# Nanobody design against a Herbaspirillum DUF4224 protein

The starting design was a nanobody (VHH) set against a mostly helical surface of a DUF4224 domain-containing protein from Herbaspirillum. Every structure and outcome here came from computational prediction, and none was confirmed by experiment.

Target sequence: MFLNDEELFELTGKQRASSQQKALNQMGITFRVRADGKTLVLKETIHQLFSEKPPSTPKREFKMNLEKAK

Starting design: QVQLVESGGGSVQAGGSLRLSCAASGRTDDIVLAAWFRQAPGKERENVAVIFTDIGNTYYAESVKGRFTISRDNAKNTVYLQMNSLKPEDTAVYYCAAFSRYEDDYGRPRASNYWGQGTQVTVSS

A model of the two together, with the target as the first chain:
């Protein structure tokens, strides 16, 4: 079962599928793309949003790595 | 940055009710989802309920459907869990959690989550 259009908009802040997919990727949220291009996010992904170590939460790691590389 | 503080925990007899509160402070406008989790002794932490803060959509774990209700204040700074028809199996530490969406220093959308320290709920037979 997938998030509906309103929930997907609230999660991503975007209405167009390509913008949603870019935002989900940048936020590290797992998603799938239907054959017609529609963005799909499973409702099961919701508890992963509250995980300490989602595999795709790159902001803190990216910022921390840049500071260390200097 | 978001701070979350739970309250309302305590002891009740089976069949009783409690209402938990989660007060949020800081950058609360960034919060897009709020949730309650619980962890019983010797068990993994589990999601109990979720709410989308602006649109108000909710969903629940199967074990609590029809008994628990997640809701939020019109001001969007406080989230509640109304727990009715409590069972001994509901005994756990209950945690409030928030999922925030914000923009990083490069303008990219990012996510963070925040947790409260937990409040004990004990249901006796």
């Amino acid at each position: 079962m997938f998030l509906n259009d309103e929930e997907l908009f609230e999660l991503t802040g975007k209405q167009r599928a390509s913008s949603q997919q870019k935002a989900l990727n940048q936020m590290g949220i797992t998603f799938r793309v239907r054959a017609d291009g529609k963005t799909l996010v499973l409702k099961e992904t919701i508890h992963q949003l509250f995980s300490e170590k989602p595999p795709s939460t790159p902001k803190r790691e990216f910022k921390m790595n840049l500071e260390k590389a200097k | 940055q978001v701070q979350l503080v739970e309250s309302g925990g305590g002891s009740v007899q089976a069949g009783g009710s409690l209402r938990l509160s989660c007060a949020a402070s800081g950058r609360t406008d960034d919060i897009v989802l709020a949730a309650w989790f619980r962890q019983a002794p010797g068990k993994e932490r589990e999601n109990v309920a979720v709410i989308f803060t602006d649109i108000g959509n909710t969903y629940y774990a199967e074990s609590v459907k029809g008994r628990f209700t997640i809701s939020r204040d019109n001001a969007k700074n406080t989230v509640y869990l109304q727990m009715n028809s409590l069972k001994p199996e509901d005994t756990a530490v209950y945690y409030c959690a928030a999922f925030s969406r914000y923009e990083d220093d490069y303008g990219r959308p990012r996510a963070s989550n925040y947790w409260g320290q937990g409040t004990q709920v004990t249901v006796s037979s």

Residues are numbered sequentially along each chain, not by an antibody scheme. The binder's CDR2 lay against the target's acidic Glu6, Glu7 and Glu10 and reached across to Ile46. CDR3 covered target Leu11, Thr12, Ala23, Gln26 and Met27. Side chains from CDR1, CDR3 and the framework gathered around target Leu49 and Phe50.

Each candidate was made from the best design so far, called the template, and compared with it. A change was carried forward only if it brought a predicted gain.

## Tyr106 to Met

Binder Tyr106, in CDR3, had no consistent contact with the target. Changing it to Met left the prediction essentially unchanged. Met found no lasting partner either, so the aromatic ring had probably contributed little.

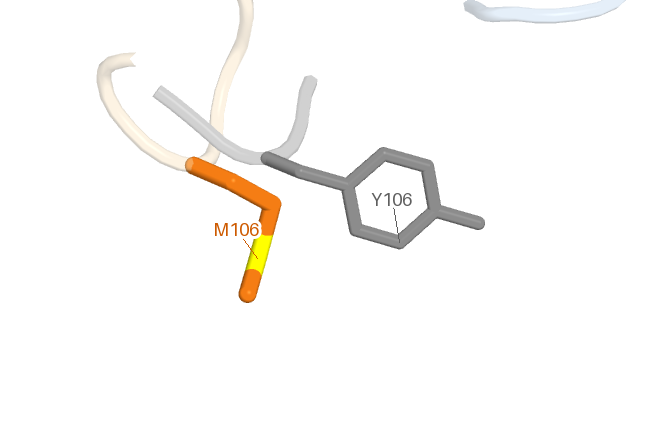
Tyr106 to Met, with the old side chain (gray) overlaid on the pose of the new one (orange) and no target residue (otherwise blue) near enough to draw. Each close-up shows one of several predicted models, with close polar atoms joined by dashes; the text counts only contacts that most of the models share.

## Arg101 to Leu

Arg101 in CDR3 hydrogen-bonded to the backbone of target Glu10 and Leu11 and rested against Thr12 and Met27. Leu brought a large predicted loss.

Only the Met27 contact survived, and binder Arg108 and Arg110 also let go of target Gln26. A leucine side chain cannot donate hydrogen bonds to backbone carbonyls as arginine does, so the loop probably lost an anchor.

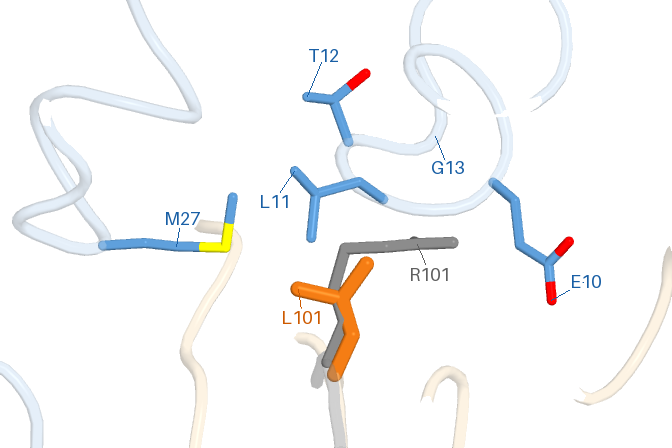
Arg101 to Leu, with target Glu10, Leu11, Thr12, Gly13 and Met27.

## Phe52 to Asp

The ring of Phe52, in CDR2, lay against target Glu7, Glu10 and Ile46. The change to Asp caused a large predicted loss.

This candidate could not be placed reliably on the target, so its contacts were unknown. Plausibly, it suffered both from losing a broad nonpolar surface and from bringing a negative charge near two glutamates.

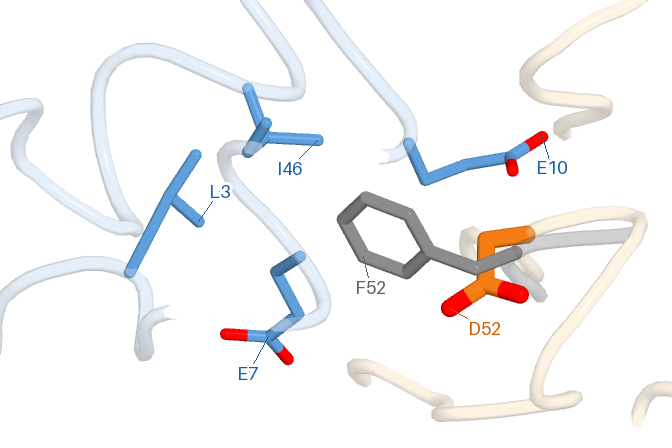
Phe52 to Asp, with target Leu3, Glu7, Glu10 and Ile46.

## Phe52 to Leu

The same Phe52, spanning the target's two glutamates and Ile46, was next changed to Leu. This too gave a large predicted loss.

Leu kept target Glu7 and Glu10 but no longer reached Ile46, and a new contact between binder Leu33 and target Phe50 did not compensate. Since an uncharged replacement also fared badly, the size and shape of the ring probably mattered.

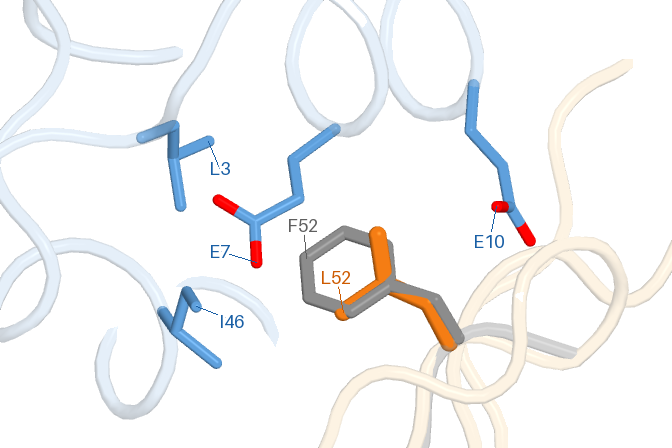
Phe52 to Leu, beside target Leu3, Glu7, Glu10 and Ile46.

## Val50 to Thr

Binder Val50, in CDR2, sat against target Ile46. Thr, similar in shape but polar, made no appreciable difference.

It only grazed target Ile46 and Phe50, while binder Leu33 gained contact with Phe50. The backbone hydrogen bonds from binder residues 53 to 55 to target Glu10 disappeared, which suggested that the interface did not depend heavily on them.

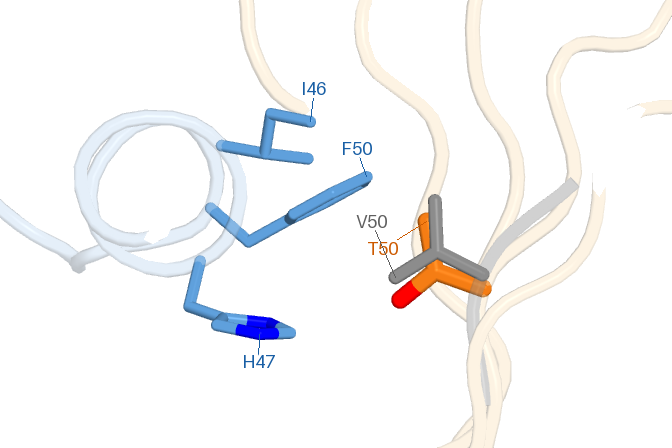
Val50 to Thr, with target Ile46, His47 and Phe50.

## Ala111 to Lys

Ala111 in CDR3 touched target Met27. With Lys in its place, the candidate came out level with the template. Lys kept that contact, although binder Ile55 lost its backbone hydrogen bond to target Glu10. The site apparently had room for a longer side chain but offered its charge no partner.

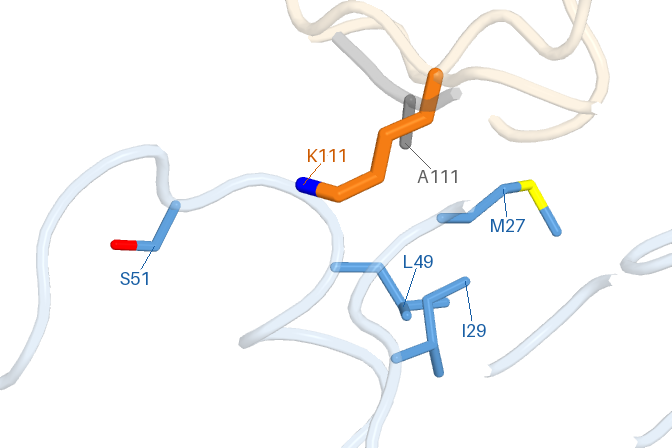
Ala111 to Lys, with target Met27, Ile29, Leu49 and Ser51.

## Tyr106 to Trp

Binder Tyr106, still without a regular target partner, was changed to Trp. The result was neutral. The larger ring formed no lasting contact, although binder Phe99 picked up target Ile29. Like the Met candidate, this suggested a position outside the working interface.

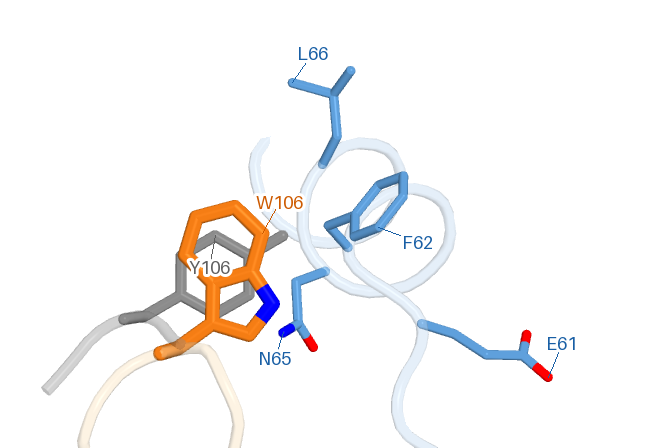
Tyr106 to Trp, with target Glu61, Phe62, Asn65 and Leu66.

## Leu33 to Ile

Leu33 in CDR1 leaned on target Leu49. Its isomer Ile produced neither a predicted gain nor a loss. Ile contacted target Phe50 instead, and binder Thr53 lost its backbone hydrogen bond to target Glu10. One hydrophobic contact seemed to substitute for another.

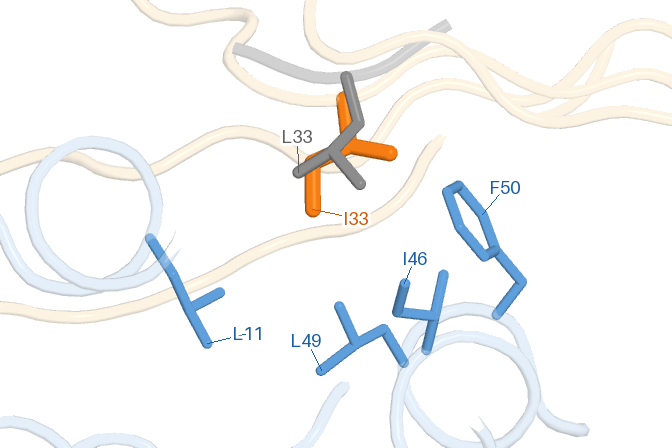
Leu33 to Ile, among target Leu11, Ile46, Leu49 and Phe50.

## Tyr102 to Ile

Tyr102 followed Arg101 in CDR3 but made no persistent contact with the target. Replacing it with Ile had little effect. Ile did not engage the target either, a reminder that neighbours in a loop can have very different roles.

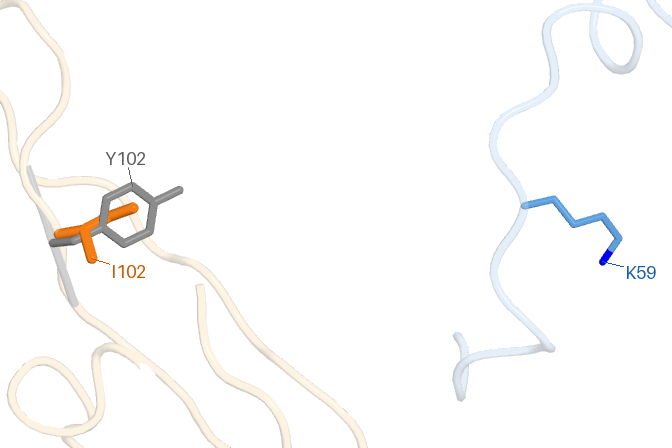
Tyr102 to Ile, with target Lys59.

## Ala35 to Thr

The methyl group of Ala35, in CDR1, met target Phe50. Thr led to a predicted loss.

It still touched Phe50, but the binder shifted on the target. Binder Leu33 gained target Ile46, while binder Arg110 lost its hydrogen bond to the backbone of target Gln26. The branched, polar side chain probably fitted poorly in a tight nonpolar space.

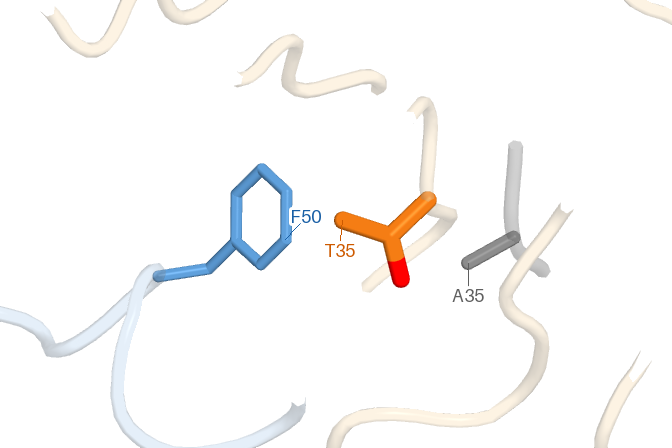
Ala35 to Thr, beside target Phe50.

## Arg108 to Gln

Arg108 in CDR3 lay along target Gln26. The prediction held steady when it became Gln. The new side chain only brushed target Lys22 and Gln26, and binder Leu33 gained target Phe50. This arginine, unlike Arg101, appeared dispensable.

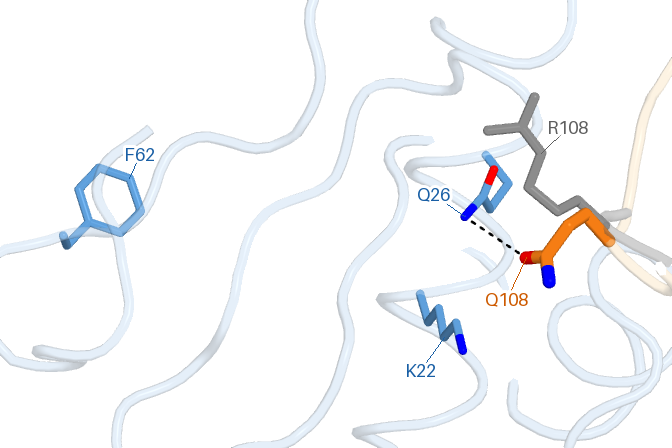
Arg108 to Gln, with target Lys22, Gln26 and Phe62.

## Pro109 to Thr

Pro109 in CDR3 rested on target Ala23 and Gln26. The change to Thr gave a predicted gain, and this candidate became the template.

Thr kept target Ala23, added Met27 and formed a backbone hydrogen bond to Gln26. Proline restricts the backbone and lacks an amide hydrogen, so replacing it may have let the loop settle and bond against this helix.

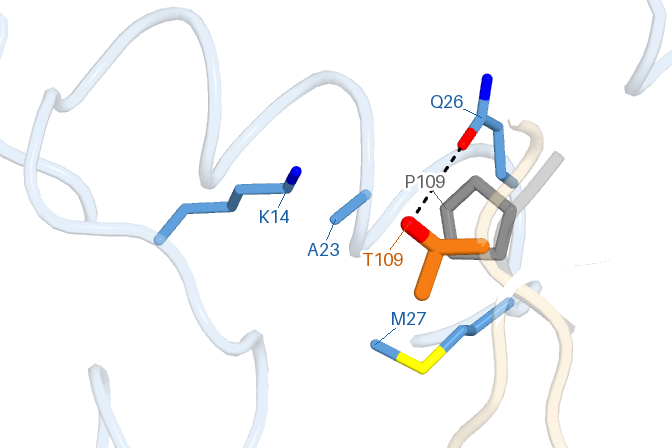
Pro109 to Thr, with target Lys14, Ala23, Gln26 and Met27.

## Glu103 to Tyr

In the template now carrying Thr109, Glu103 of CDR3 made only glancing contact with target Lys14. Tyr left the outcome about the same. Its ring skimmed target Thr12, Gly13 and Lys14, and binder Phe99 gained target Met27. These contacts were probably too light to matter.

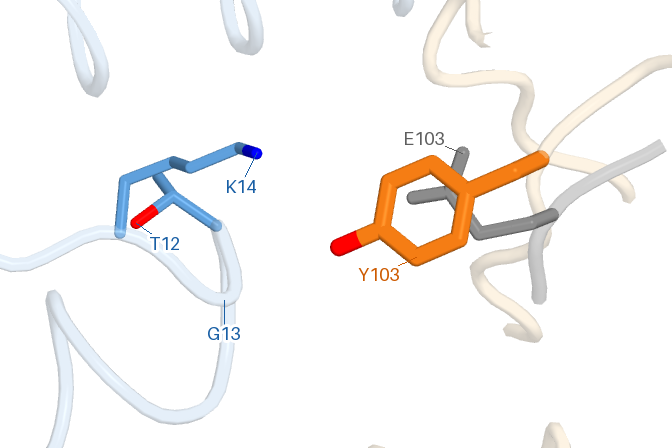
Glu103 to Tyr, with target Thr12, Gly13 and Lys14.

## Leu33 to Val

In this template, binder Leu33 lightly touched target Leu11, Ile46, Leu49 and Phe50. Shortening it to Val was neutral.

Val settled against target Leu49 and Phe50, while binder Phe52 gained target Leu3 and binder Phe99 gained target Met27. The extra contacts did not explain the flat result, but the position evidently tolerated several aliphatic shapes.

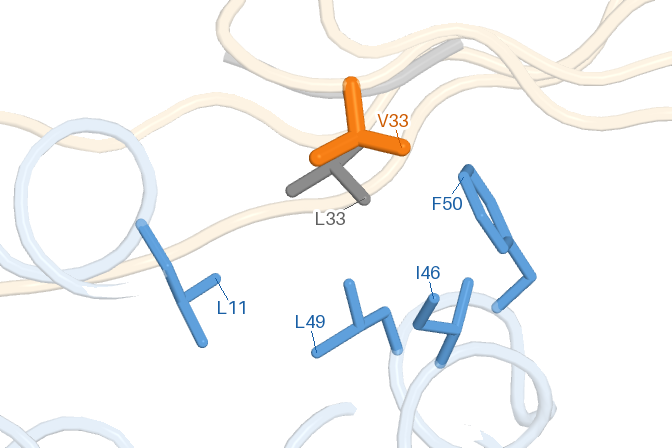
Leu33 to Val, among target Leu11, Ile46, Leu49 and Phe50.

## Ile55 to Lys

Ile55 in CDR2 contacted target Glu6, Glu7 and Glu10, with a backbone hydrogen bond to Glu10. Lys produced no clear change.

It kept Glu6, Glu10 and that bond but lost Glu7, and binder Thr53 lost its backbone bond to target Glu10. No salt bridge formed, which may be why a positive charge near this acidic patch added nothing.

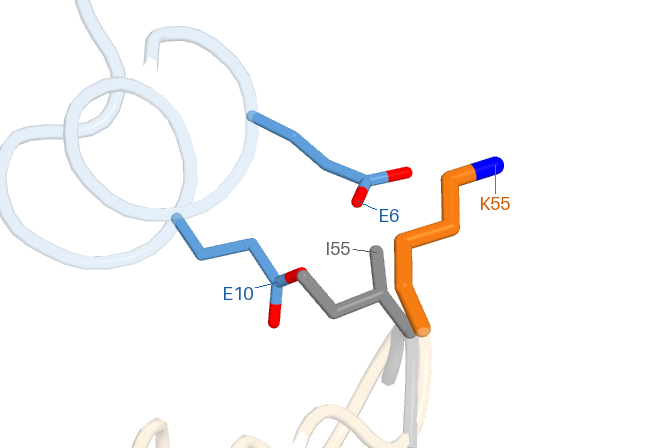
Ile55 to Lys, with the old binder overlaid on the new pose beside target Glu6 and Glu10.

## Arg101 to Gly

Binder Arg101 still bonded to the backbone of target Glu10 and Leu11 and touched Thr12 and Met27. Changing it to Gly resulted in a large predicted loss.

Gly had no lasting hold on the target, although binder Leu33 gained target Phe50. This time no contacts were lost elsewhere, which strengthened the inference that the arginine's own interactions were important.

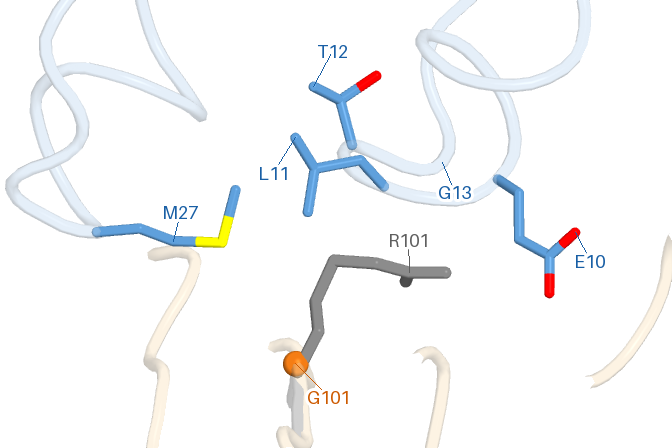
Arg101 to Gly, with target Glu10, Leu11, Thr12, Gly13 and Met27.

## Glu103 to Gln

Binder Glu103, just within reach of target Lys14, was changed to uncharged Gln. The candidate roughly matched the template. Gln made no regular target contact, and binder Trp115 picked up target Ser51. Any attraction to Lys14 seemed to count for little.

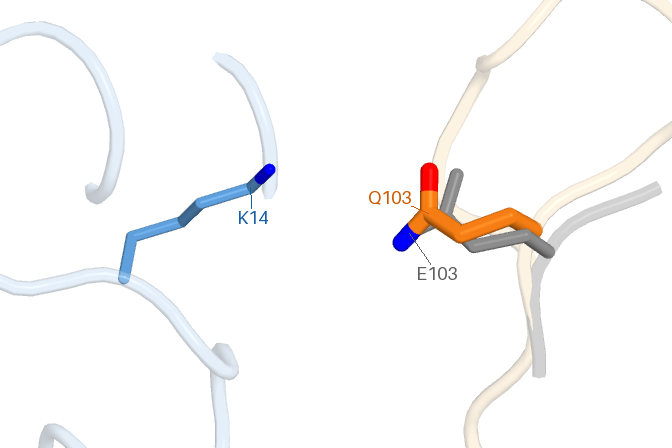
Glu103 to Gln, with target Lys14.

## Ile55 to Val

Binder Ile55, lying across target Glu6, Glu7 and Glu10, was trimmed to Val. The prediction scarcely moved.

Val retained those contacts and the backbone bond to Glu10. Binder Val32 now touched that glutamate and binder Thr53 hydrogen-bonded to it, while binder Phe52 reached target Leu3. The additions brought no evident benefit, and isoleucine's extra carbon appeared unnecessary.

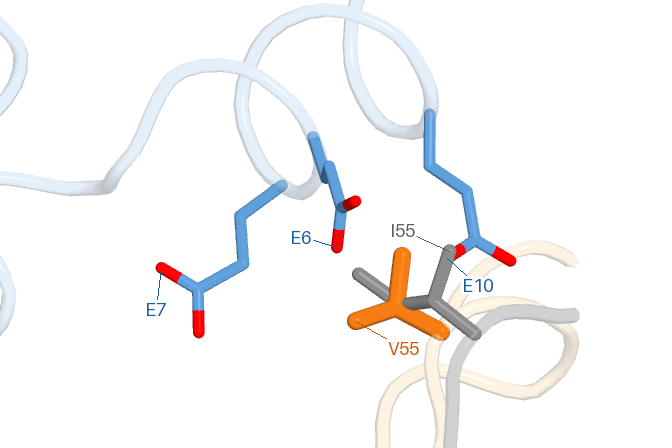
Ile55 to Val, with target Glu6, Glu7 and Glu10.

## Asp54 to Arg

Asp54 in CDR2 touched target Glu10 and made a backbone hydrogen bond to it, placing two negative charges close together. Arg yielded a predicted gain, and the change was kept.

Arg lay against Glu10 and formed a salt bridge with it, while the backbone bonds from binder residues 53 to 55 to that glutamate were lost. Turning repulsion into attraction probably outweighed them.

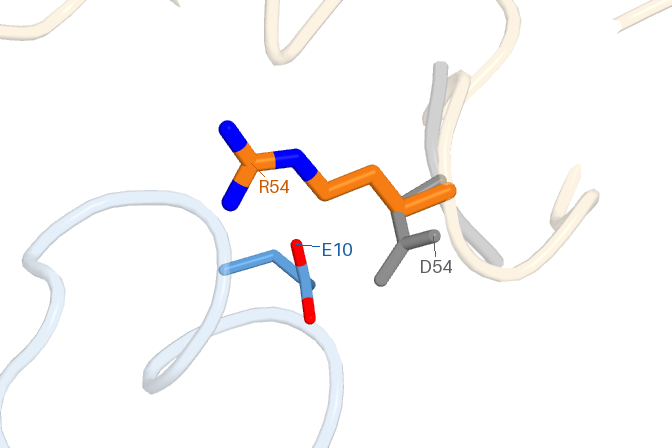
Asp54 to Arg, beside target Glu10.

## The design with Pro109 to Thr and Asp54 to Arg

The best design carried these two changes. Together they gave a large predicted gain over the start, with a confidently modelled interface.

Final design: QVQLVESGGGSVQAGGSLRLSCAASGRTDDIVLAAWFRQAPGKERENVAVIFTRIGNTYYAESVKGRFTISRDNAKNTVYLQMNSLKPEDTAVYYCAAFSRYEDDYGRTRASNYWGQGTQVTVSS

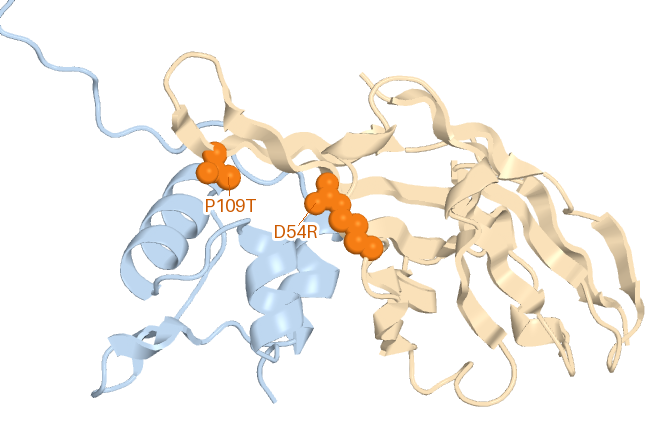
The final complex, with the target pale blue, the binder pale orange and the changed side chains, Arg54 and Thr109, as orange spheres.

## What this target wanted from a binder

The predictions favored keeping Arg at binder position 101, where it bonded to the target backbone, and Phe at 52, where a broad ring spanned the target's acidic helix and Ile46. They also favored Arg at binder position 54 to pair with target Glu10, and Thr over Pro at 109, against target Ala23, Gln26 and Met27. Positive charge seemed to need a specific partner, since Lys at binder position 55 brought no gain.

Around target Phe50, the predictions favored a small Ala at binder position 35 and accepted Leu, Ile or Val at 33. Binder Phe37, Ala97, Phe99 and Trp115 completed this hydrophobic cluster, though none was varied. Binder positions 50, 55, 102, 103, 106, 108 and 111 tolerated the changes tried without benefiting.

The predicted liabilities were removing Arg101's hydrogen-bonding side chain, replacing Phe52 with something smaller, crowding target Phe50 from position 35, and leaving an acidic side chain next to target Glu10.